Client: The target is a bacterial carrier domain-containing protein, with this sequence: MESDENRRRRVEQALREAIGVVLPTVRPGLVTGDKHLRDLGADSVDRIEIILEVTTRLGVRDPMSSFSDIPDIDALVDRLSQAVRA

The starting design is a 91-residue minibinder: STLRELVDAVENGKTDEEKEKTLEKIFERAGDFRKYVATVILVVIMETGKAEEELEELKKAKTKKEMVKILHNVIKKYPDVLKNLVKLYGQ

The predicted pose of the binder on its target:
């Protein structure tokens, strides 16, 4: 039984790893919760690839379209955390 | 966005040859052409549960021309999936 806090931390780690795979030149210190992925230099294909990578790692089955309108990394972590819990 | 350019290229071209030339130009900037074609196909699989065959074809493809034809076929078969994602992710 994973706590909400532990689940969120695991989701954040998976997302950070996905960002590192798709955008290997982005310094980890620049990946802050208030940033949109476009602020890190992700184009639309990079964003789709990051979402695909992280959802695969987490076993999330929600369609890609459900993650497109998310304003920043904190909100994306929250949305992915909800998907993992369900 | 790259996905919007892909859909527009297929919709606006007059012949298969024109469409495929335009797709090739879009992905020349990509640096990893197979990666971008694979990403499009994987998105379609995730949204529809279909297109696994096209992903297997991509694994066997050896040239950019082969990959462009696979990509063009996927876009023709699933145009609404990609249009919706281009709209959502290109904003």
């Amino acid at each position: 039984m994973e706590s909400d806090e532990n689940r969120r931390r695991r989701v954040e780690q998976a997302l950070r790893e996905a960002i590192g795979v798709v955008l290997p030149t982005v310094r980890p210190g620049l990946v802050t919760g208030d940033k949109h992925l476009r602020d890190l230099g992700a184009d639309s294909v990079d964003r789709i690839e990051i979402i695909l990578e992280v959802t695969t790692r987490l076993g999330v089955r929600d369609p890609m379209s459900s993650f497109s309108d998310i304003p920043d990394i904190d909100a994306l972590v929250d949305r992915l955390s909800q998907a993992v819990r369900a | 966005s790259t996905l919007r350019e892909l859909v527009d290229a297929v919709e606006n071209g007059k012949t298969d040859e024109e469409k495929e030339k335009t797709l090739e130009k879009i992905f020349e900037r990509a640096g990893d052409f197979r990666k971008y074609v694979a990403t499009v196909i994987l998105v379609v699989i995730m949204e529809t549960g279909k297109a696994e065959e096209e992903l297997e074809e991509l694994k066997k493809a050896k040239t950019k021309k082969e990959m462009v034809k696979i990509l063009h076929n996927v876009i023709k078969k699933y145009p609404d999936v990609l249009k919706n994602l281009v709209k959502l992710y290109g904003q």

Where do they meet?

Consultant: At a mostly helical site. The target offers a hydrophobic surface of V45, I48, I51, L52 and M64, bordered by acidic D43, D46 and E49 and by a loop that includes D62 and P63. The binder's N-terminus lies by target S44 and V45, its helix 3 runs from V45 to M64, and its helix 6 meets R47, M64 and their neighbours. All structures and binding changes here are computed predictions, not measurements.

Client: Call the best design so far the parent. For the first step, sort binder change Y89A into a bin: stronger binder, weaker binder or no change.

Consultant: A weaker binder, as predicted. In the parent, Y89 on helix 6 rests against target R47, I48, I51 and S68 and hydrogen-bonds to the M64 backbone, while its own backbone bonds to R47. Alanine has neither ring nor hydroxyl, and the variant cannot be placed reliably on the target.

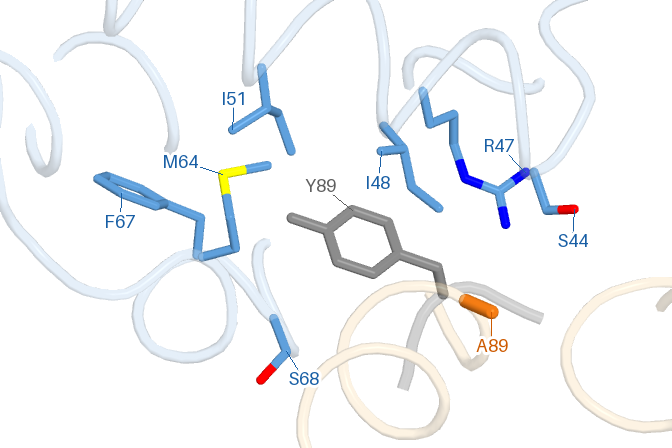
Y89A, with the old side chain in gray, the new one in orange and target residues, including R47, I48 and M64, in blue. These views use one predicted model apiece and draw its polar contacts as dashes; the text follows the consensus of the predictions, so the two can differ.

Client: Consider Y89N. Does it raise, lower or preserve binding?

Consultant: It lowers predicted binding. Asparagine can form hydrogen bonds, but is probably too short and polar to cover target I48 and I51 as tyrosine does. Its own contacts are uncertain.

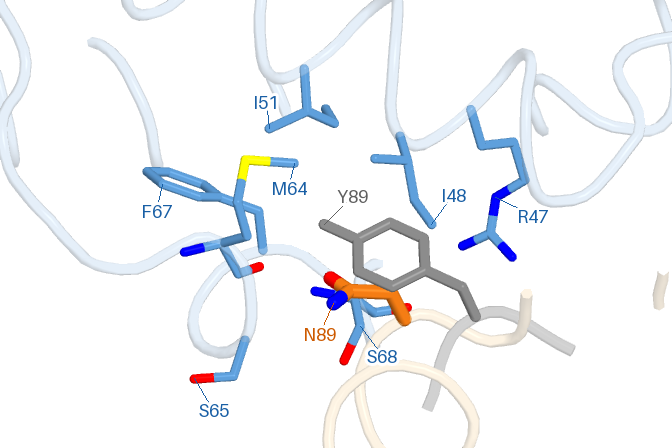
Y89N laid onto the parent's pose, with target R47, I48, I51 and M64.

Client: Classify Y89I as affinity-enhancing, affinity-reducing or neutral.

Consultant: Affinity-reducing in the prediction, with no dependable bound arrangement. Isoleucine is hydrophobic, but lacks the flat ring and the hydroxyl that reaches the target's M64 backbone. A greasy side chain alone seems insufficient.

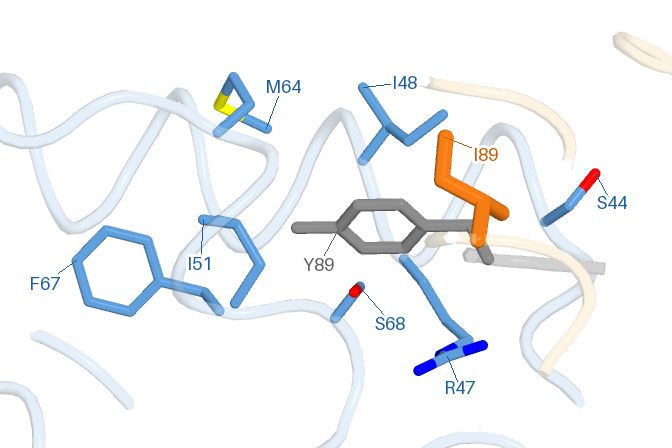
Y89I overlaid on the parent's pose, beside target I48, I51 and M64.

Client: Is V43N likely to hurt the interaction?

Consultant: Yes, it is expected to. Binder V43, on helix 3, only grazes target I48 and M64, and the variant's placement is unclear. So slight a contact explains little, though an amide may be costly to bury beside those nonpolar side chains.

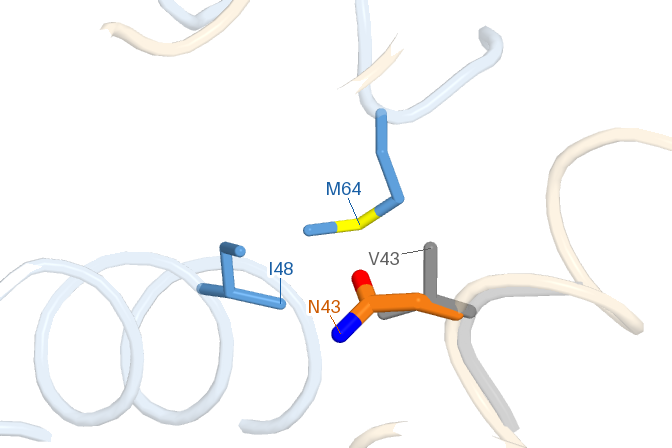
V43N laid onto the parent's pose, with target I48 and M64.

Client: Where does K35H fall: stronger, weaker or no change?

Consultant: About no change in predicted binding, so the parent stays. K35, on helix 3, has no lasting target contact, whereas histidine touches and hydrogen-bonds to target E49. Elsewhere, gains such as a bond from binder T2 to target D43 come with losses such as binder L42's contact with target L52. These may cancel out.

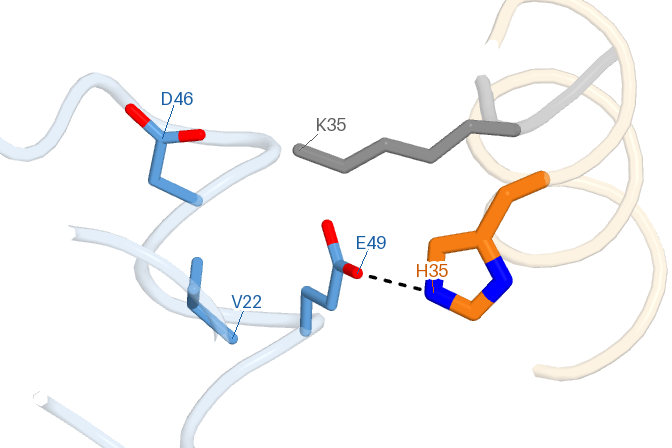
K35H with target V22, D46 and E49.

Client: Does Y89S raise, lower or preserve binding?

Consultant: It is predicted to lower it. Serine keeps a hydroxyl, but holds it close to the binder's backbone, probably out of reach of target M64, and has no ring for packing. No trustworthy complex emerges.

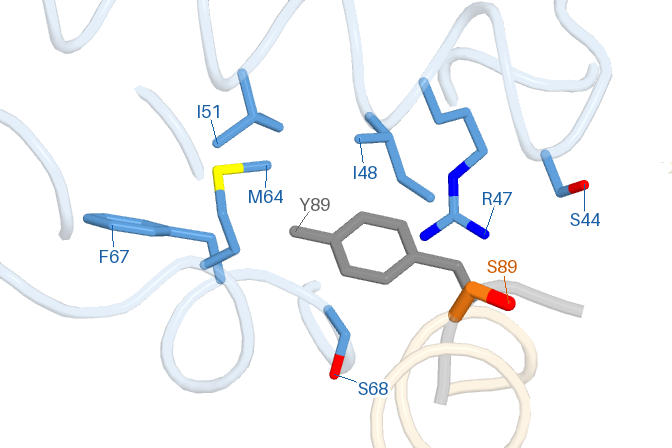
Y89S set onto the parent's pose, near target R47, M64 and S68.

Client: Is K35R affinity-enhancing, affinity-reducing or neutral?

Consultant: Affinity-enhancing, as modelled, and this variant becomes the parent. Where lysine has no steady partner, arginine lies against target E49 and forms a salt bridge. Its longer reach and broad charged end plausibly suit that carboxylate. Binder T2 also gains a hydrogen bond to target D43, and the binder's L3 backbone bonds to target S44, while some other contacts drop away, so the bridge may not be the whole reason.

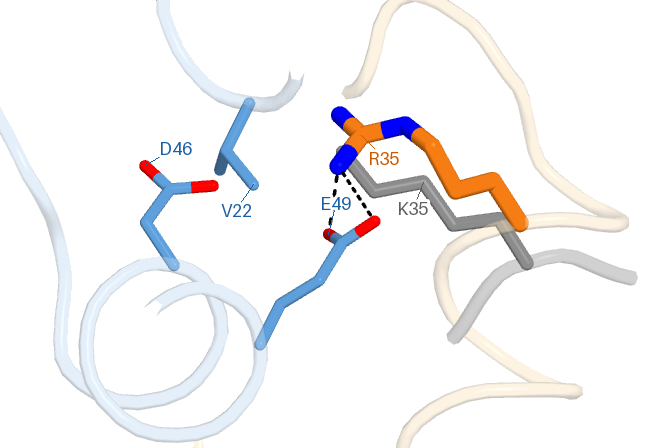
K35R beside target V22, D46 and E49.

Client: With R35 in place, is T2N likely to hurt?

Consultant: Yes, predicted binding falls. T2, on helix 1, hydrogen-bonds to target D43, nestles against D43 and V45, and bonds to S44 through its backbone. Asparagine retains only the D43 bond, and binder Y36 loses its own bond to D43. Threonine's pairing of hydroxyl and methyl seems suited to this partly polar spot.

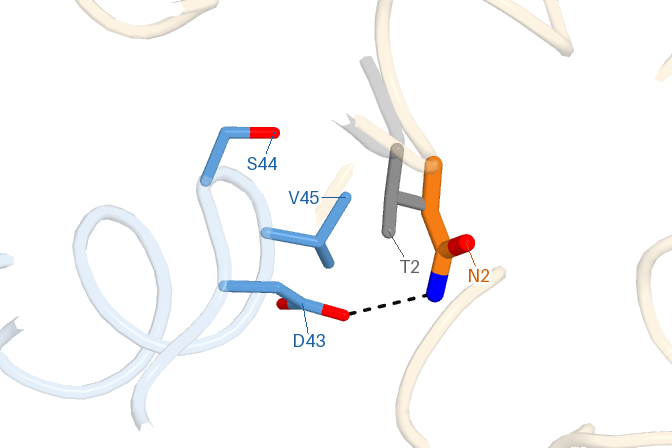
T2N with target D43, S44 and V45.

Client: Sort Y89A on this parent: stronger, weaker or no change?

Consultant: Far weaker, by prediction. Here Y89 sits against target R47, I48, M64 and S68 and still bonds to the M64 backbone. With alanine there is no reliable placement, so R35 apparently cannot make up for the missing tyrosine.

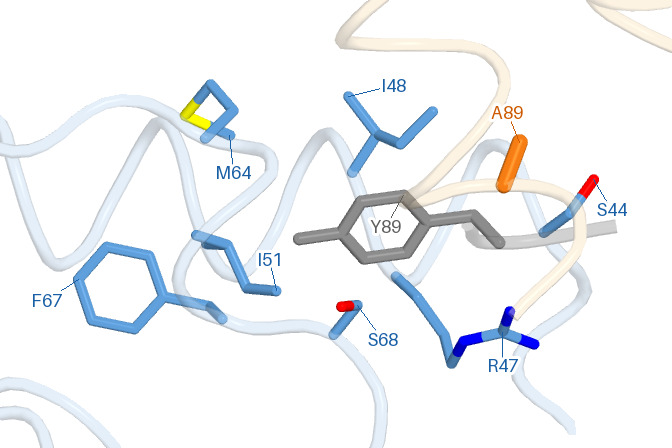
Y89A among target R47, I48, M64 and S68.

Client: Consider Y89Q. Is binding raised, lowered or preserved?

Consultant: Greatly lowered in the prediction. Glutamine reaches further than asparagine, but a flexible amide is probably a poor substitute for a rigid ring against target I48 and M64. Where it would settle is unresolved.

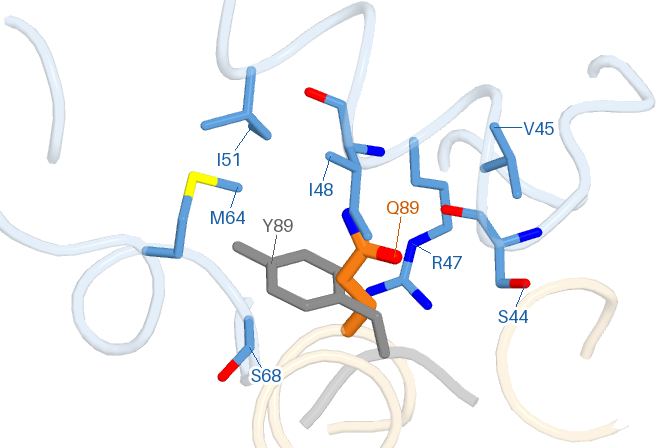
Y89Q overlaid on the parent's pose, with target R47, I48 and M64.

Client: How would you classify Y89S on this parent?

Consultant: As strongly affinity-reducing, in computed terms. Again the complex is too uncertain to read new contacts from. The likely cost is losing both tyrosine's packing and its reach to the target backbone.

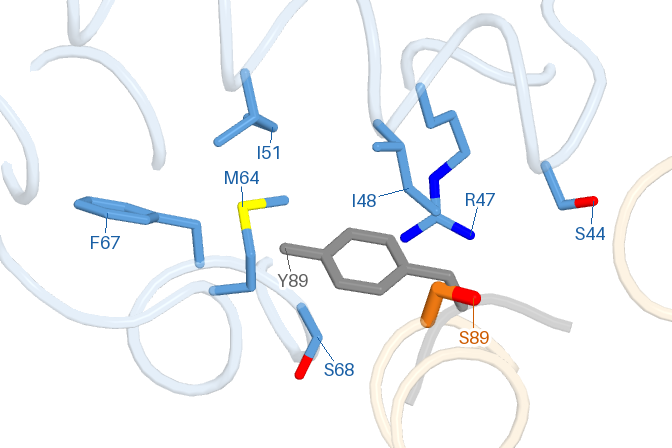
Y89S laid onto the parent's pose, beside target I48, M64 and S68.

Client: Would R35T harm the interaction?

Consultant: Yes, that is the prediction. Arginine's salt bridge and packing with target E49 dwindle to a marginal touch, presumably because threonine is short and uncharged. Binder L3 picks up contact with target S44 and I48, but that does not appear to compensate.

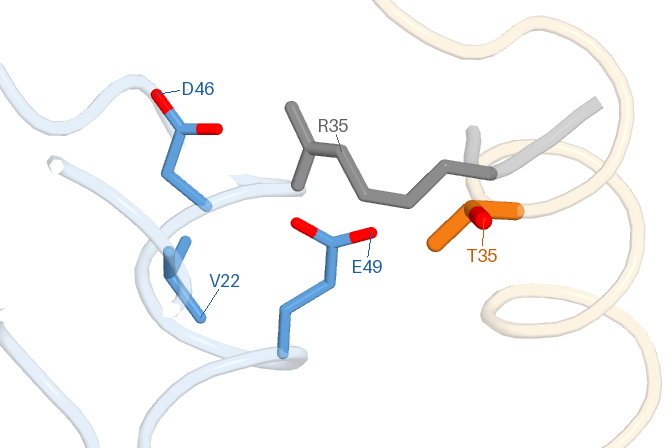
R35T with target V22, D46 and E49.

Client: Which bin takes S1T: stronger, weaker or no change?

Consultant: Weaker, as computed. At the binder's N-terminal tip, serine and threonine both just brush target S44. The contacts do not explain this result.

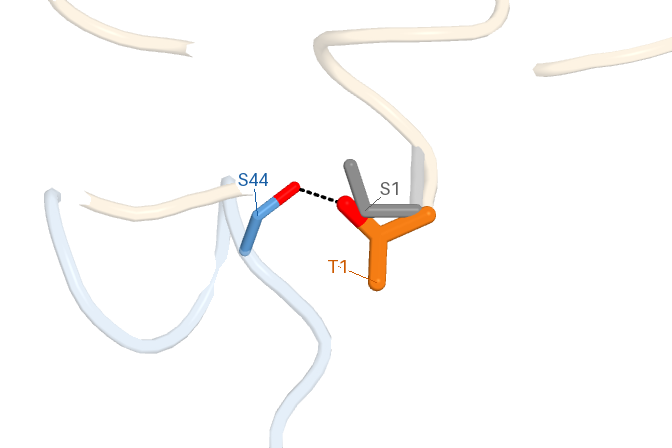
S1T next to target S44.

Client: Does Y36F raise, lower or preserve binding?

Consultant: It lowers modelled binding. In this parent, Y36 on helix 3 leans on target V45 and hydrogen-bonds to D43 and D46. Phenylalanine keeps the V45 contact but has no hydroxyl for the aspartates, suggesting that those polar links matter. Binder T2 and T39 also lose packing against target D43 and V45, respectively.

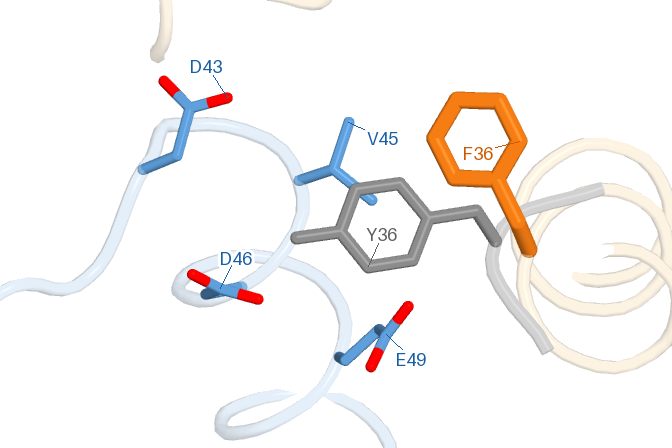
Y36F with target D43, V45 and D46.

Client: Classify Y36K: enhancing, reducing or neutral?

Consultant: Predicted to enhance affinity, so K36 joins R35 in the parent. Lysine gives up the ring's contact with target V45 and replaces the hydrogen bonds to D43 and D46 with salt bridges. Binder F27 now meets V45. Together with the phenylalanine step, this suggests that pairing with the acids counts for more here than an aromatic ring.

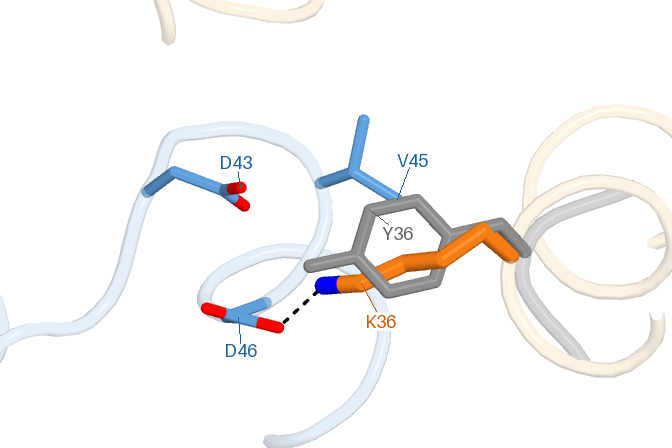
Y36K beside target D43, V45 and D46.

Client: Is T2N likely to hurt once K36 is present?

Consultant: Yes, binding is again expected to weaken. Asparagine still touches target D43, but threonine's hydrogen bonds to D43 and S44 are gone, as is its packing against V45. The S44 and V45 contacts vanish on both parents, which makes their loss a plausible cause.

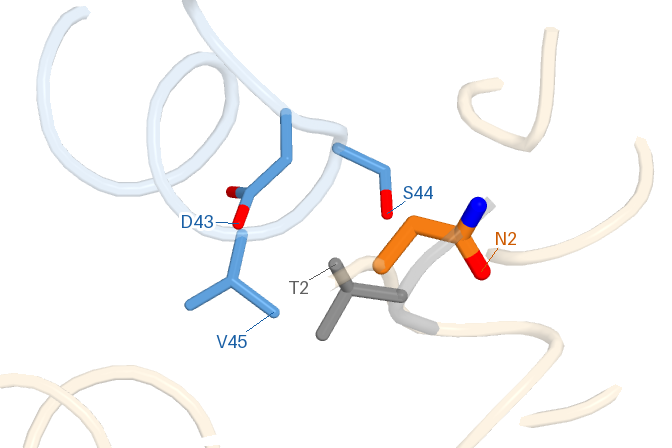
T2N near target D43, S44 and V45.

Client: Sort M46Y: stronger binder, weaker binder or no change?

Consultant: A far stronger binder by prediction, and the change is kept. M46, on helix 3, lies against target L52 and M64. Tyrosine holds those contacts, extends to loop residues D62 and P63, and hydrogen-bonds to the D62 backbone. Binder V43 also gains contact with target L52. The ring probably covers more of the hydrophobic surface while delivering its hydroxyl to the loop.

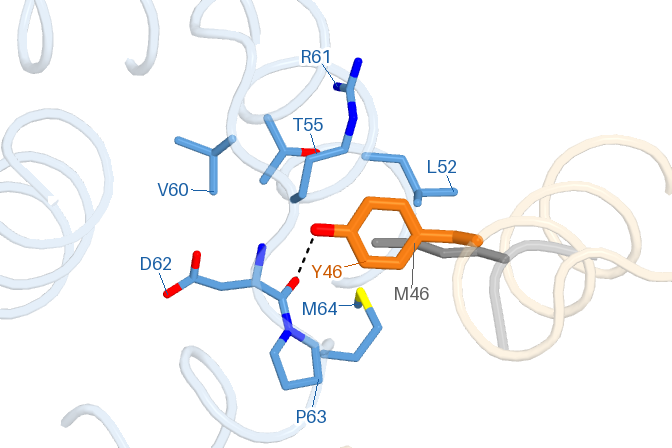
M46Y with target L52, D62, P63 and M64.

Client: Which design is best overall?

Consultant: The one carrying K35R, Y36K and M46Y: STLRELVDAVENGKTDEEKEKTLEKIFERAGDFRRKVATVILVVIYETGKAEEELEELKKAKTKKEMVKILHNVIKKYPDVLKNLVKLYGQ

It is predicted to bind far better than the start, and its interface is modelled with confidence.

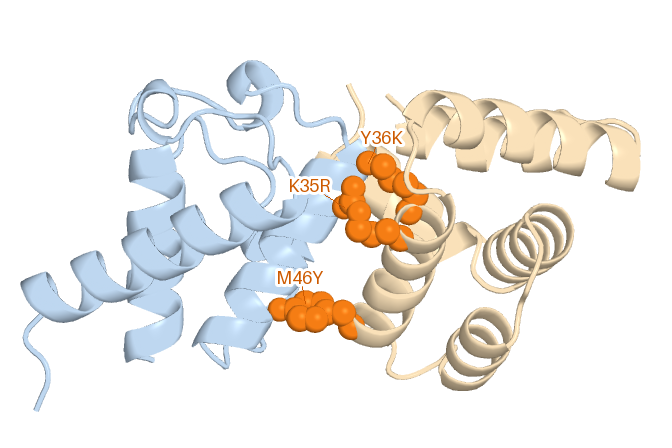
The whole final complex, with the target in pale blue, the binder in pale orange and the side chains that differ from the start as orange spheres.

Client: What does this target want from a binder?

Consultant: The predictions favor tyrosines at binder positions 46 and 89, each laying a ring on the hydrophobic surface and hydrogen-bonding to the target backbone. Y46 covers target L52 and the stretch from D62 to M64, while Y89 covers R47, I48, I51, M64 and S68. Binder V43 adds nonpolar packing against target I48, L52 and M64. Binder T39, E47, L85 and L88 also make contact, though no step tests them.

At the acidic edge, they favor long, positively charged side chains: R35 for target E49, and K36 for target D46, the lysine's bridge that persists in the final complex. Charge alone seems insufficient, since lysine at 35 finds no steady partner. Near the binder's N-terminus, threonine at 2 suits target D43, S44 and V45.

They argue against smaller, nonaromatic residues at binder position 89, asparagine at 2 or 43, threonine at 1 or 35, and phenylalanine at 36.